# Reading a nanobody interface with a DUF4160 protein

Our target was a DUF4160 domain-containing protein from Spirosoma, possibly a single domain of it, and our binder was a 118-residue nanobody.

Target sequence: MPTVFTQAGLRFFFVMFDLLNEPFHIHVGDGGRKLCKYWIFADGVVQLADNQGFKQRELNNIEKTLAEQMPYIQETYGAYCTKNNIAVNYKIRRVA

Starting nanobody: EVQLQESGGGLVQAGGSLRLSCAASGSTSSISYTGWYRQAPGKQREVVAVINTGGGTGYVDSVKGRFTISRDNAKNTVYLQMNSLKPEDTAVYYCNVEYKNPGRPEEWGKGTLVTVSS

In silico complex, binder last:
């Protein structure tokens, strides 16, 4: 599970099985019981896909971090796809 | 605490087939998915195929239709059937396991060499 970065005791990472089967998303874990998953859209918007154990305040902080780090996250995803010969695949979102 | 033993590598002519095996022992119930990776000389290690405990699979485009990943739960073994082999498939092939607990480091086998001659 390649780590994208760590911040505030949280690990932000990819899952290779998912990258081969699903549109881009990022996992966030505290190394223990707390784990969540966010869809990352091509325009940099995020959407909570799953949450185990994070409180709403913690999720709000994670979303702020994701927004701040979005250029790095998307650059790292693109580089990882190139390394592994995987086509870049963002989830499609309807813009209101 | 999973130990991995790869086997089945060797020398084969282009167009030939090989079957790699990755036998897992130890705490195998803690595995989320198993993968095959490869590293050609002078290149970075790259993913080839993955399989989860439910039998769901994933492949890179360059091997789709030629390689098949499968598992035998009774033997705790994951296979990579490689057909229509090409010289560019020449690499050391590694299996790995990813745990259900993402805080646990992945485990890697020692690798098995596959050489495809033209």
């Amino acid at each position: 599970m390649p780590t994208v970065f760590t911040q505030a005791g949280l690990r932000f990472f990819f899952v290779m099985f998912d990258l081969l089967n699903e549109p881009f998303h990022i996992h966030v874990g505290d190394g223990g019981r707390k784990l969540c998953k966010y869809w990352i859209f091509a325009d940099g918007v995020v959407q909570l896909a799953d949450n185990q154990g994070f409180k709403q305040r913690e999720l709000n902080n994670i979303e702020k971090t994701l927004a701040e780090q979005m250029p790095y996250i998307q650059e790292t995803y693109g580089a990882y796809c190139t390394k592994n010969n995987i086509a870049v695949n963002y989830k499609i979102r309807r813009v209101a | 605490e999973v130990q991995l033993q790869e086997s089945g590598g060797g020398l084969v002519q282009a167009g030939g087939s090989l079957r790699l095996s990755c036998a897992a022992s130890g705490s195998t119930s803690s595995i989320s998915y198993t993968g095959w990776y490869r590293q050609a000389p002078g290149k970075q290690r790259e993913v080839v195929a993955v399989i989860n405990t439910g039998g769901g699979t994933g492949y890179v485009d360059s091997v789709k239709g030629r390689f098949t990943i499968s598992r035998d739960n009774a033997k705790n073994t994951v296979y990579l059937q490689m057909n229509s082999l090409k010289p560019e498939d020449t690499a050391v092939y590694y299996c790995n396991v990813e745990y259900k607990n993402p805080g646990r480091p992945e485990e890697w086998g020692k690798g098995t060499l596959v050489t495809v001659s033209s």

The target's site combined a greasy stretch, V15, M16, F17 and L20, with M1, R11 and F13, and with K83 through I86. Numbering ran sequentially along each chain, without an antibody scheme. All structures and effects here came from modelling, and none was tested at the bench. Each variant was compared with the parent sequence, the best design up to that point.

## 1. Y33S/N52Y

Within the binder, Y33S/N52Y sharply decreased predicted affinity. The binder's Y33, in CDR1, had rested on the target's V15 and F17 and hydrogen-bonded to the M16 backbone, while N52, in CDR2, met F17. The variant could not be placed reliably, perhaps from losing one ring, crowding in another, or both.

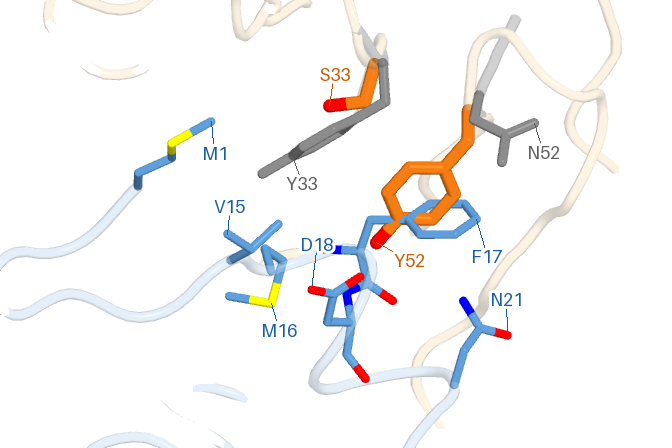
Y33S/N52Y overlaid on the parent's pose near target V15, M16 and F17, with old side chains gray, new ones orange and target residues blue. Dashes in these pictures mark polar contacts in a single prediction; the description keeps to bonds found in a majority of the models.

## 2. Y33H/G56D

When Y33H/G56D was applied, predicted binding stayed about flat. Histidine kept the target's F17 but gave up V15 and the hydrogen bond, while the binder's D56, in CDR2, settled against F17, which glycine had only grazed. A smaller ring seemed tolerable, though D56 may have compensated.

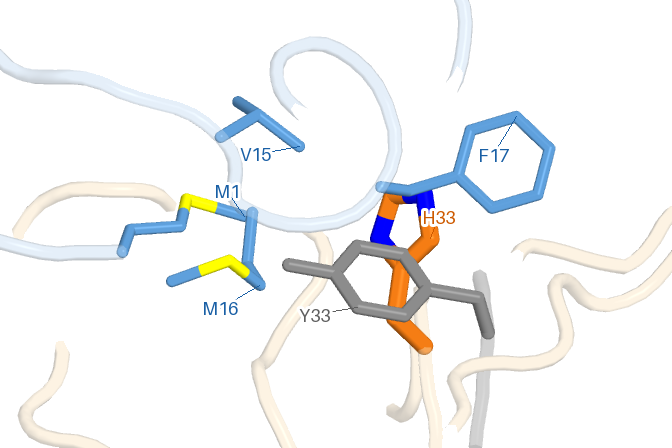
Y33H beside target V15, M16 and F17.

## 3. Y33L/Y59W

In the Y33L/Y59W variant, the modelled bond was far weaker than in the parent sequence, and no dependable pose emerged. Leucine kept position 33 greasy, but may have been a poor substitute for a flat ring. Tryptophan also added bulk in CDR2, where Y59 had brushed the target's L20.

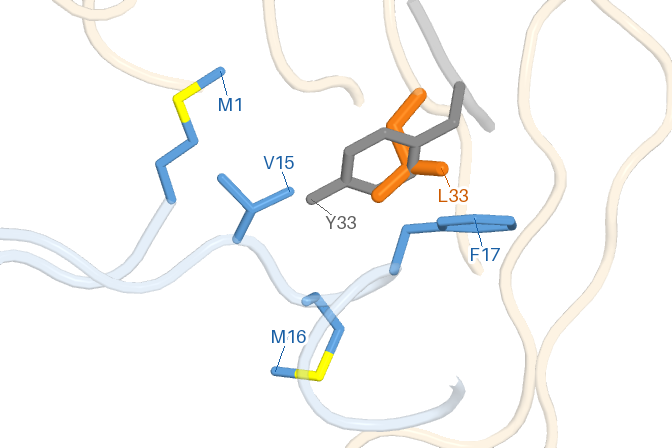
Y33L beside target V15, M16 and F17.

## 4. Y59M/G103D

The binder was changed by Y59M/G103D, and what followed was a predicted enhancement. M59, like tyrosine, only skimmed the target's L20. In CDR3, however, a glycine that had grazed the target's G31 became an aspartate forming a salt bridge with R11. That charge pairing was the likelier cause, and both changes entered the parent sequence.

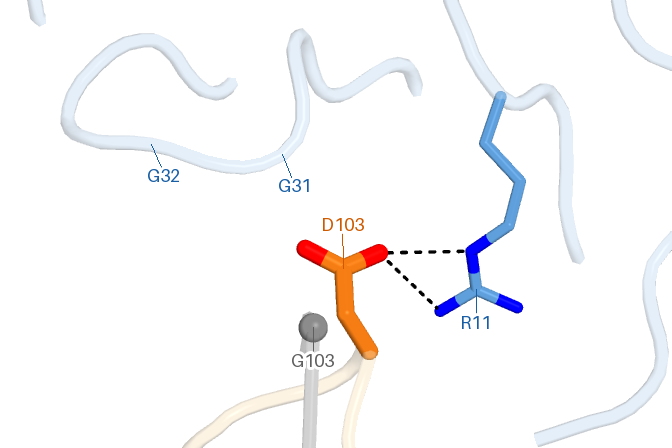
G103D with target R11, G31 and G32.

## 5. M59I/Y99F

Within the binder, M59I/Y99F decreased computed affinity. Position 59 remained marginal to the target's L20, as did CDR3 position 99 to M1. Elsewhere, the binder's P102 lost its packing against M1, though the contacts did not reveal why.

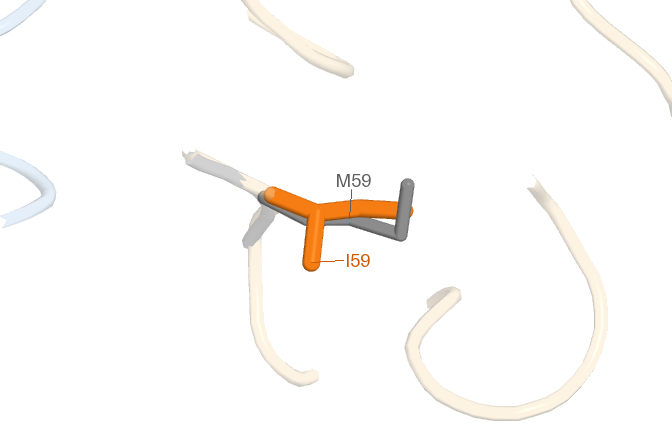
M59I, with no target residue near enough to be drawn.

## 6. S30G/G56N

With S30G/G56N applied, predicted binding went down steeply. CDR1 position 30 had no lasting target contact either way, and N56 gained packing against the target's F17. But the binder's P102 left M1, and D103 lost its salt bridge to R11. These distant losses may have outweighed the local gain.

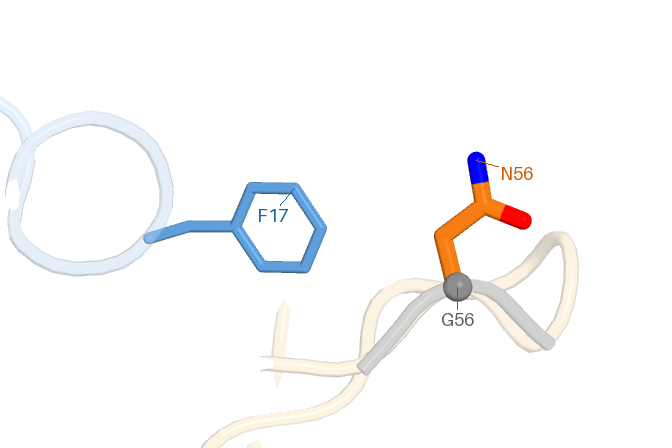
G56N beside target F17.

## 7. D103R/E106Y

In the D103R/E106Y variant, the expected bond was much weaker, with no trustworthy pose. Arginine replaced the acid paired with the target's R11, plausibly turning attraction into repulsion. The change at the binder's E106, previously at the fringe of M1, may also have contributed.

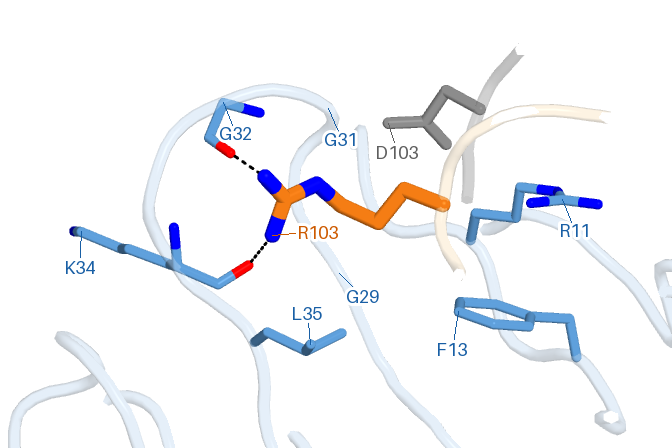
D103R with target R11, F13 and G31.

## 8. S32A/N52D

Changing the binder by S32A/N52D brought a predicted enhancement. CDR1 position 32 still made no stable contact, and D52 lay against the target's F17 as asparagine had. The binder's Y33 gained packing with M1 while losing its hydrogen bond to M16. Perhaps the loops had settled differently, but neither change could be credited alone. Both were carried forward.

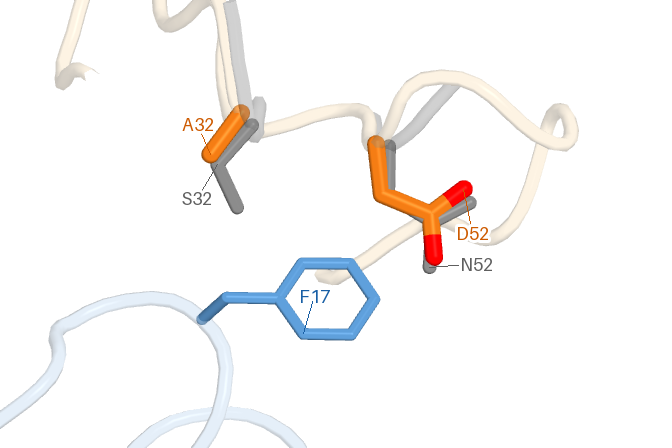
S32A/N52D with target F17.

## 9. Y33F/E98D

Within the binder, Y33F/E98D left modelled affinity essentially unaltered. Phenylalanine covered the same target residues, M1, V15 and F17, suggesting that the ring mattered more than its hydroxyl. In CDR3, the shorter D98 preserved glutamate's packing against M1 and its hydrogen bond to that residue's backbone. The parent sequence stayed.

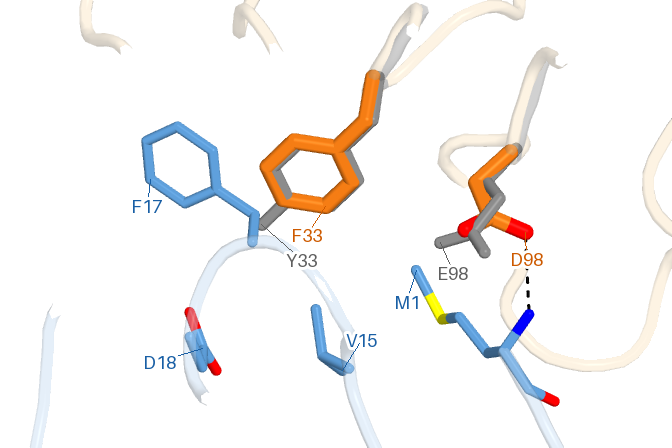
Y33F/E98D among target M1, V15 and F17.

## 10. E98W/P102S

When E98W/P102S was applied, predicted binding plunged and the pose became uncertain. Tryptophan removed the acid that had hydrogen-bonded to the target's M1. The binder's P102 had nestled against M1 and F13, its backbone bonding to R11, and serine offered neither proline's nonpolar ring nor its rigidity. Either loss could have been responsible.

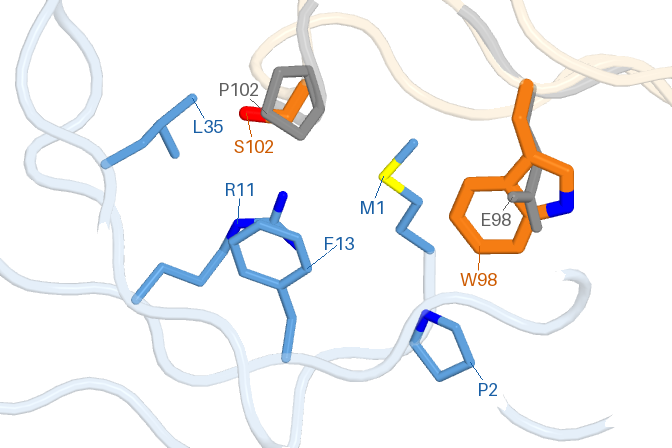
E98W/P102S overlaid on the parent's pose near target M1, R11 and F13.

## 11. I51W/D103Q

In the I51W/D103Q variant, the computed bond was weaker than in the parent sequence. CDR2 position 51 lost its faint touch on the target's F17. Neutral Q103 exchanged the R11 salt bridge for packing against G29 and G31, and the binder's E106 gained a hydrogen bond to the M1 backbone. Those gains apparently did not make up for the charge pair.

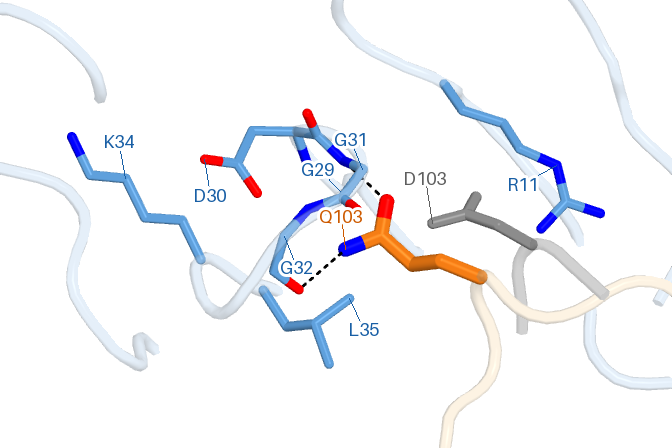
D103Q with target R11, G29 and G31.

## 12. V50F/G56I

The binder was changed by V50F/G56I, and severe impairment was predicted, with no convincing pose. Its V50, in CDR2, had fitted against the target's F17 and L20, where a phenyl ring may have been too large. Isoleucine at 56 could also have strained a loop that had held glycine.

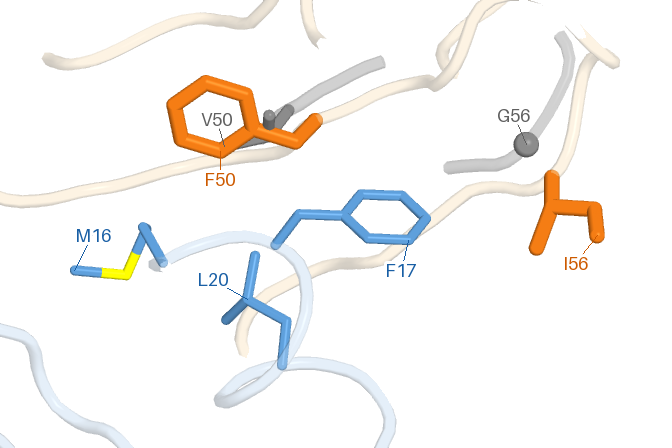
V50F/G56I near target M16, F17 and L20.

## 13. E98D/Y99F

Within the binder, E98D/Y99F made no appreciable difference to predicted affinity. D98 again kept both interactions with the target's M1, and F99 remained peripheral. This hinted that M59I had been the costlier change in variant 5, although the parent sequence had since changed.

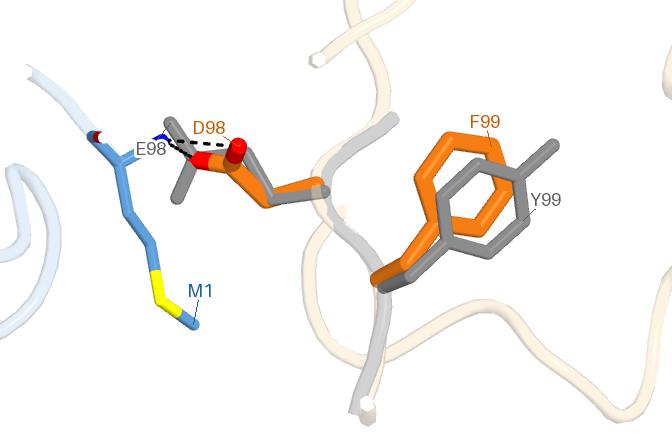
E98D/Y99F beside target M1.

## 14. I51P/G58L

With I51P/G58L applied, expected binding dropped heavily, and the complex could not be modelled with confidence. The binder's I51 had skirted the target's F17, and G58, also in CDR2, had lain lightly along F17, L20 and N21. Proline may have distorted the backbone, or leucine may have lacked room.

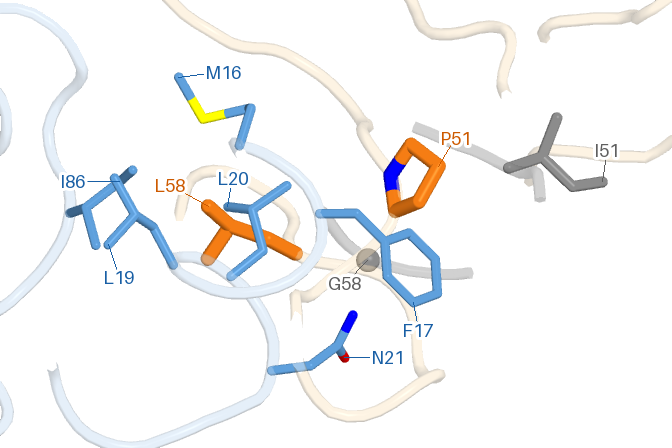
I51P/G58L overlaid on the parent's pose near target F17, L20 and N21.

## 15. V50Y/P102W

In the V50Y/P102W variant, the predicted bond was far weaker. Yet Y50 added the target's M16 to F17 and L20, and W102 kept proline's contacts while reaching G29, D30, G31 and L35. The binder's T57 lost a backbone hydrogen bond to N21. The contacts did not readily explain so large a drop, and touching more target did not mean fitting it better.

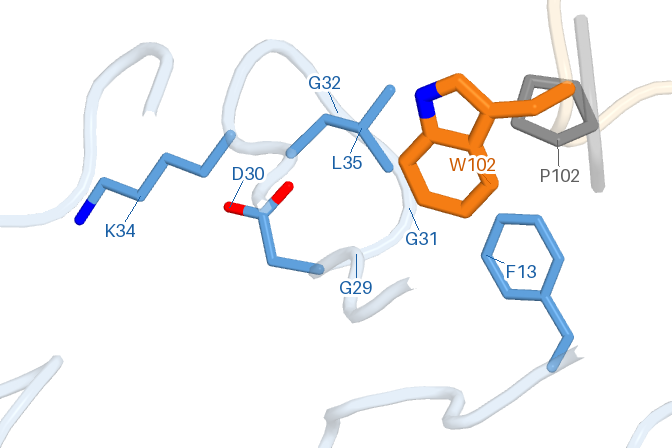
P102W among target F13, G29, D30, G31 and L35.

## 16. D52H/G58H

Changing the binder by D52H/G58H led to a large predicted impairment and an unresolved pose. One histidine replaced the small acid against the target's F17, and the other replaced the glycine beside L20 and N21. As in variants 1 and 14, enlarging these positions may have crowded the target's helical surface.

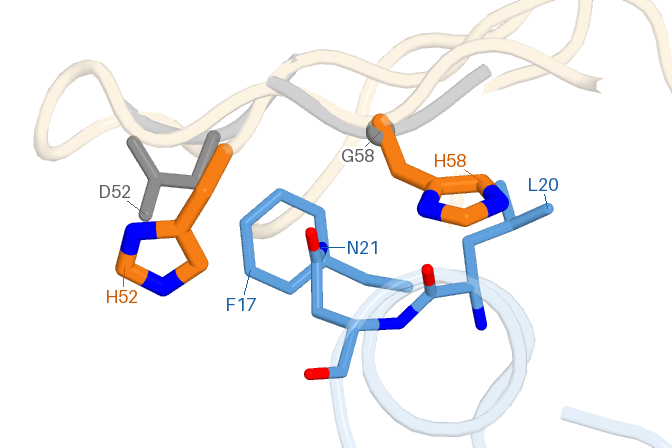
D52H/G58H overlaid on the parent's pose near target F17, L20 and N21.

## 17. V50I/G56F

Within the binder, V50I/G56F increased predicted affinity. Isoleucine, one carbon larger than valine, kept the target's F17 and L20 and reached M16, probably filling space without a ring's bulk. F56 only grazed F17, as glycine had, and its share was not isolated. The binder's T57 lost its bond to N21 here too, so that bond seemed dispensable. Both changes joined the parent sequence.

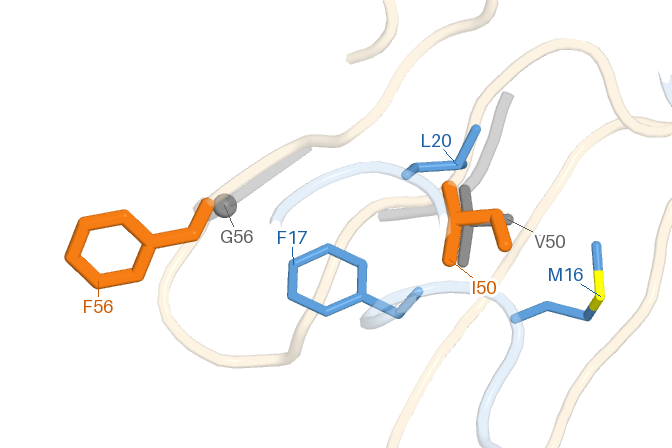
V50I/G56F with target M16, F17 and L20.

## 18. Y33S/I50W

When Y33S/I50W was applied, modelled binding fell steeply, leaving no credible pose. Serine removed the ring covering the target's M1, V15 and F17, while tryptophan put the largest side chain against M16, F17 and L20. Both echoed earlier setbacks, so the blame could not be divided.

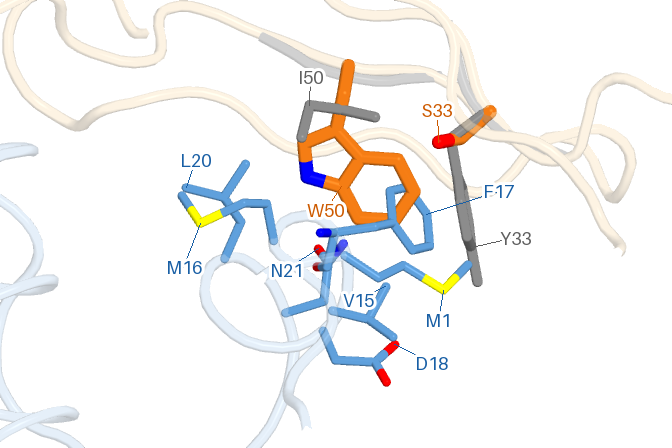
Y33S/I50W overlaid on the parent's pose near target M1, V15, M16, F17 and L20.

## 19. I50G/E98D

In the I50G/E98D variant, the predicted bond was much weaker, and the binder found no well-defined placement. Because E98D had twice been tolerated beside the target's M1, suspicion fell on glycine, which removed the side chain contacting M16, F17 and L20.

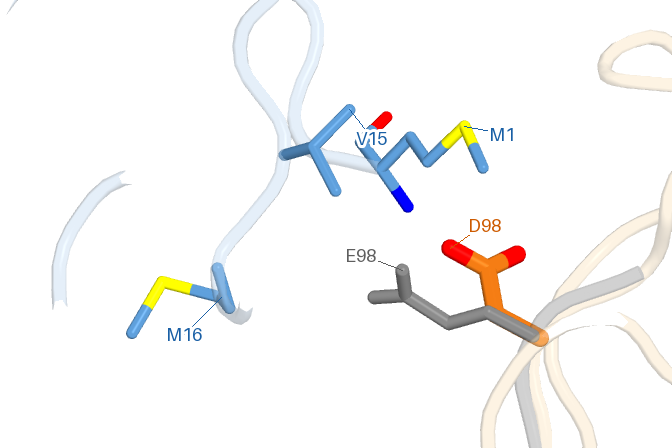
E98D near target M1, V15 and M16.

## What the target asked of a binder

The best design was variant 17, carrying S32A/V50I/N52D/G56F/Y59M/G103D. It had a confidently modelled interface and was predicted to bind far better than the start.

Final nanobody: EVQLQESGGGLVQAGGSLRLSCAASGSTSSIAYTGWYRQAPGKQREVVAIIDTGGFTGMVDSVKGRFTISRDNAKNTVYLQMNSLKPEDTAVYYCNVEYKNPDRPEEWGKGTLVTVSS

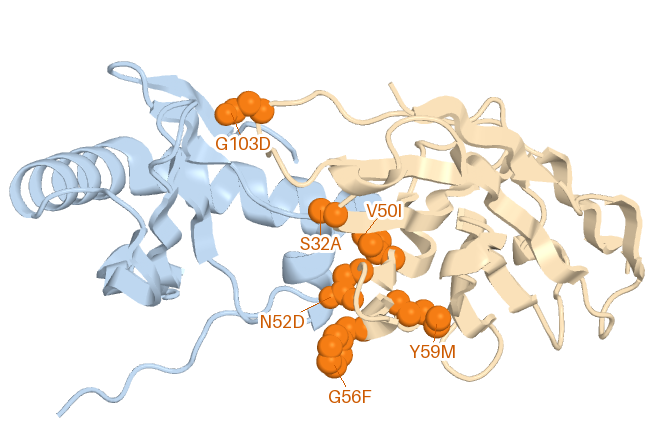
The final complex, target pale blue and binder pale orange, with side chains differing from the start as orange spheres.

The predictions favored an aromatic ring at binder position 33, over the target's M1, V15 and F17, and a medium aliphatic side chain, preferably isoleucine, at 50, against M16, F17 and L20. In CDR3, they favored either acid at 98 for the M1 backbone, proline at 102 against M1 and F13, and aspartate at 103 opposite R11. The binder's framework Q44, E46 and V47, never varied, engaged the target's K83 through N85, with V47 also meeting M16 and L20.

Since changes came in pairs, the cautions remained inferences. The predictions favored keeping 52 small and 58 as glycine, and avoiding rings or glycine at 50, serine or leucine at 33, and neutral or positive replacements for the acid at 103.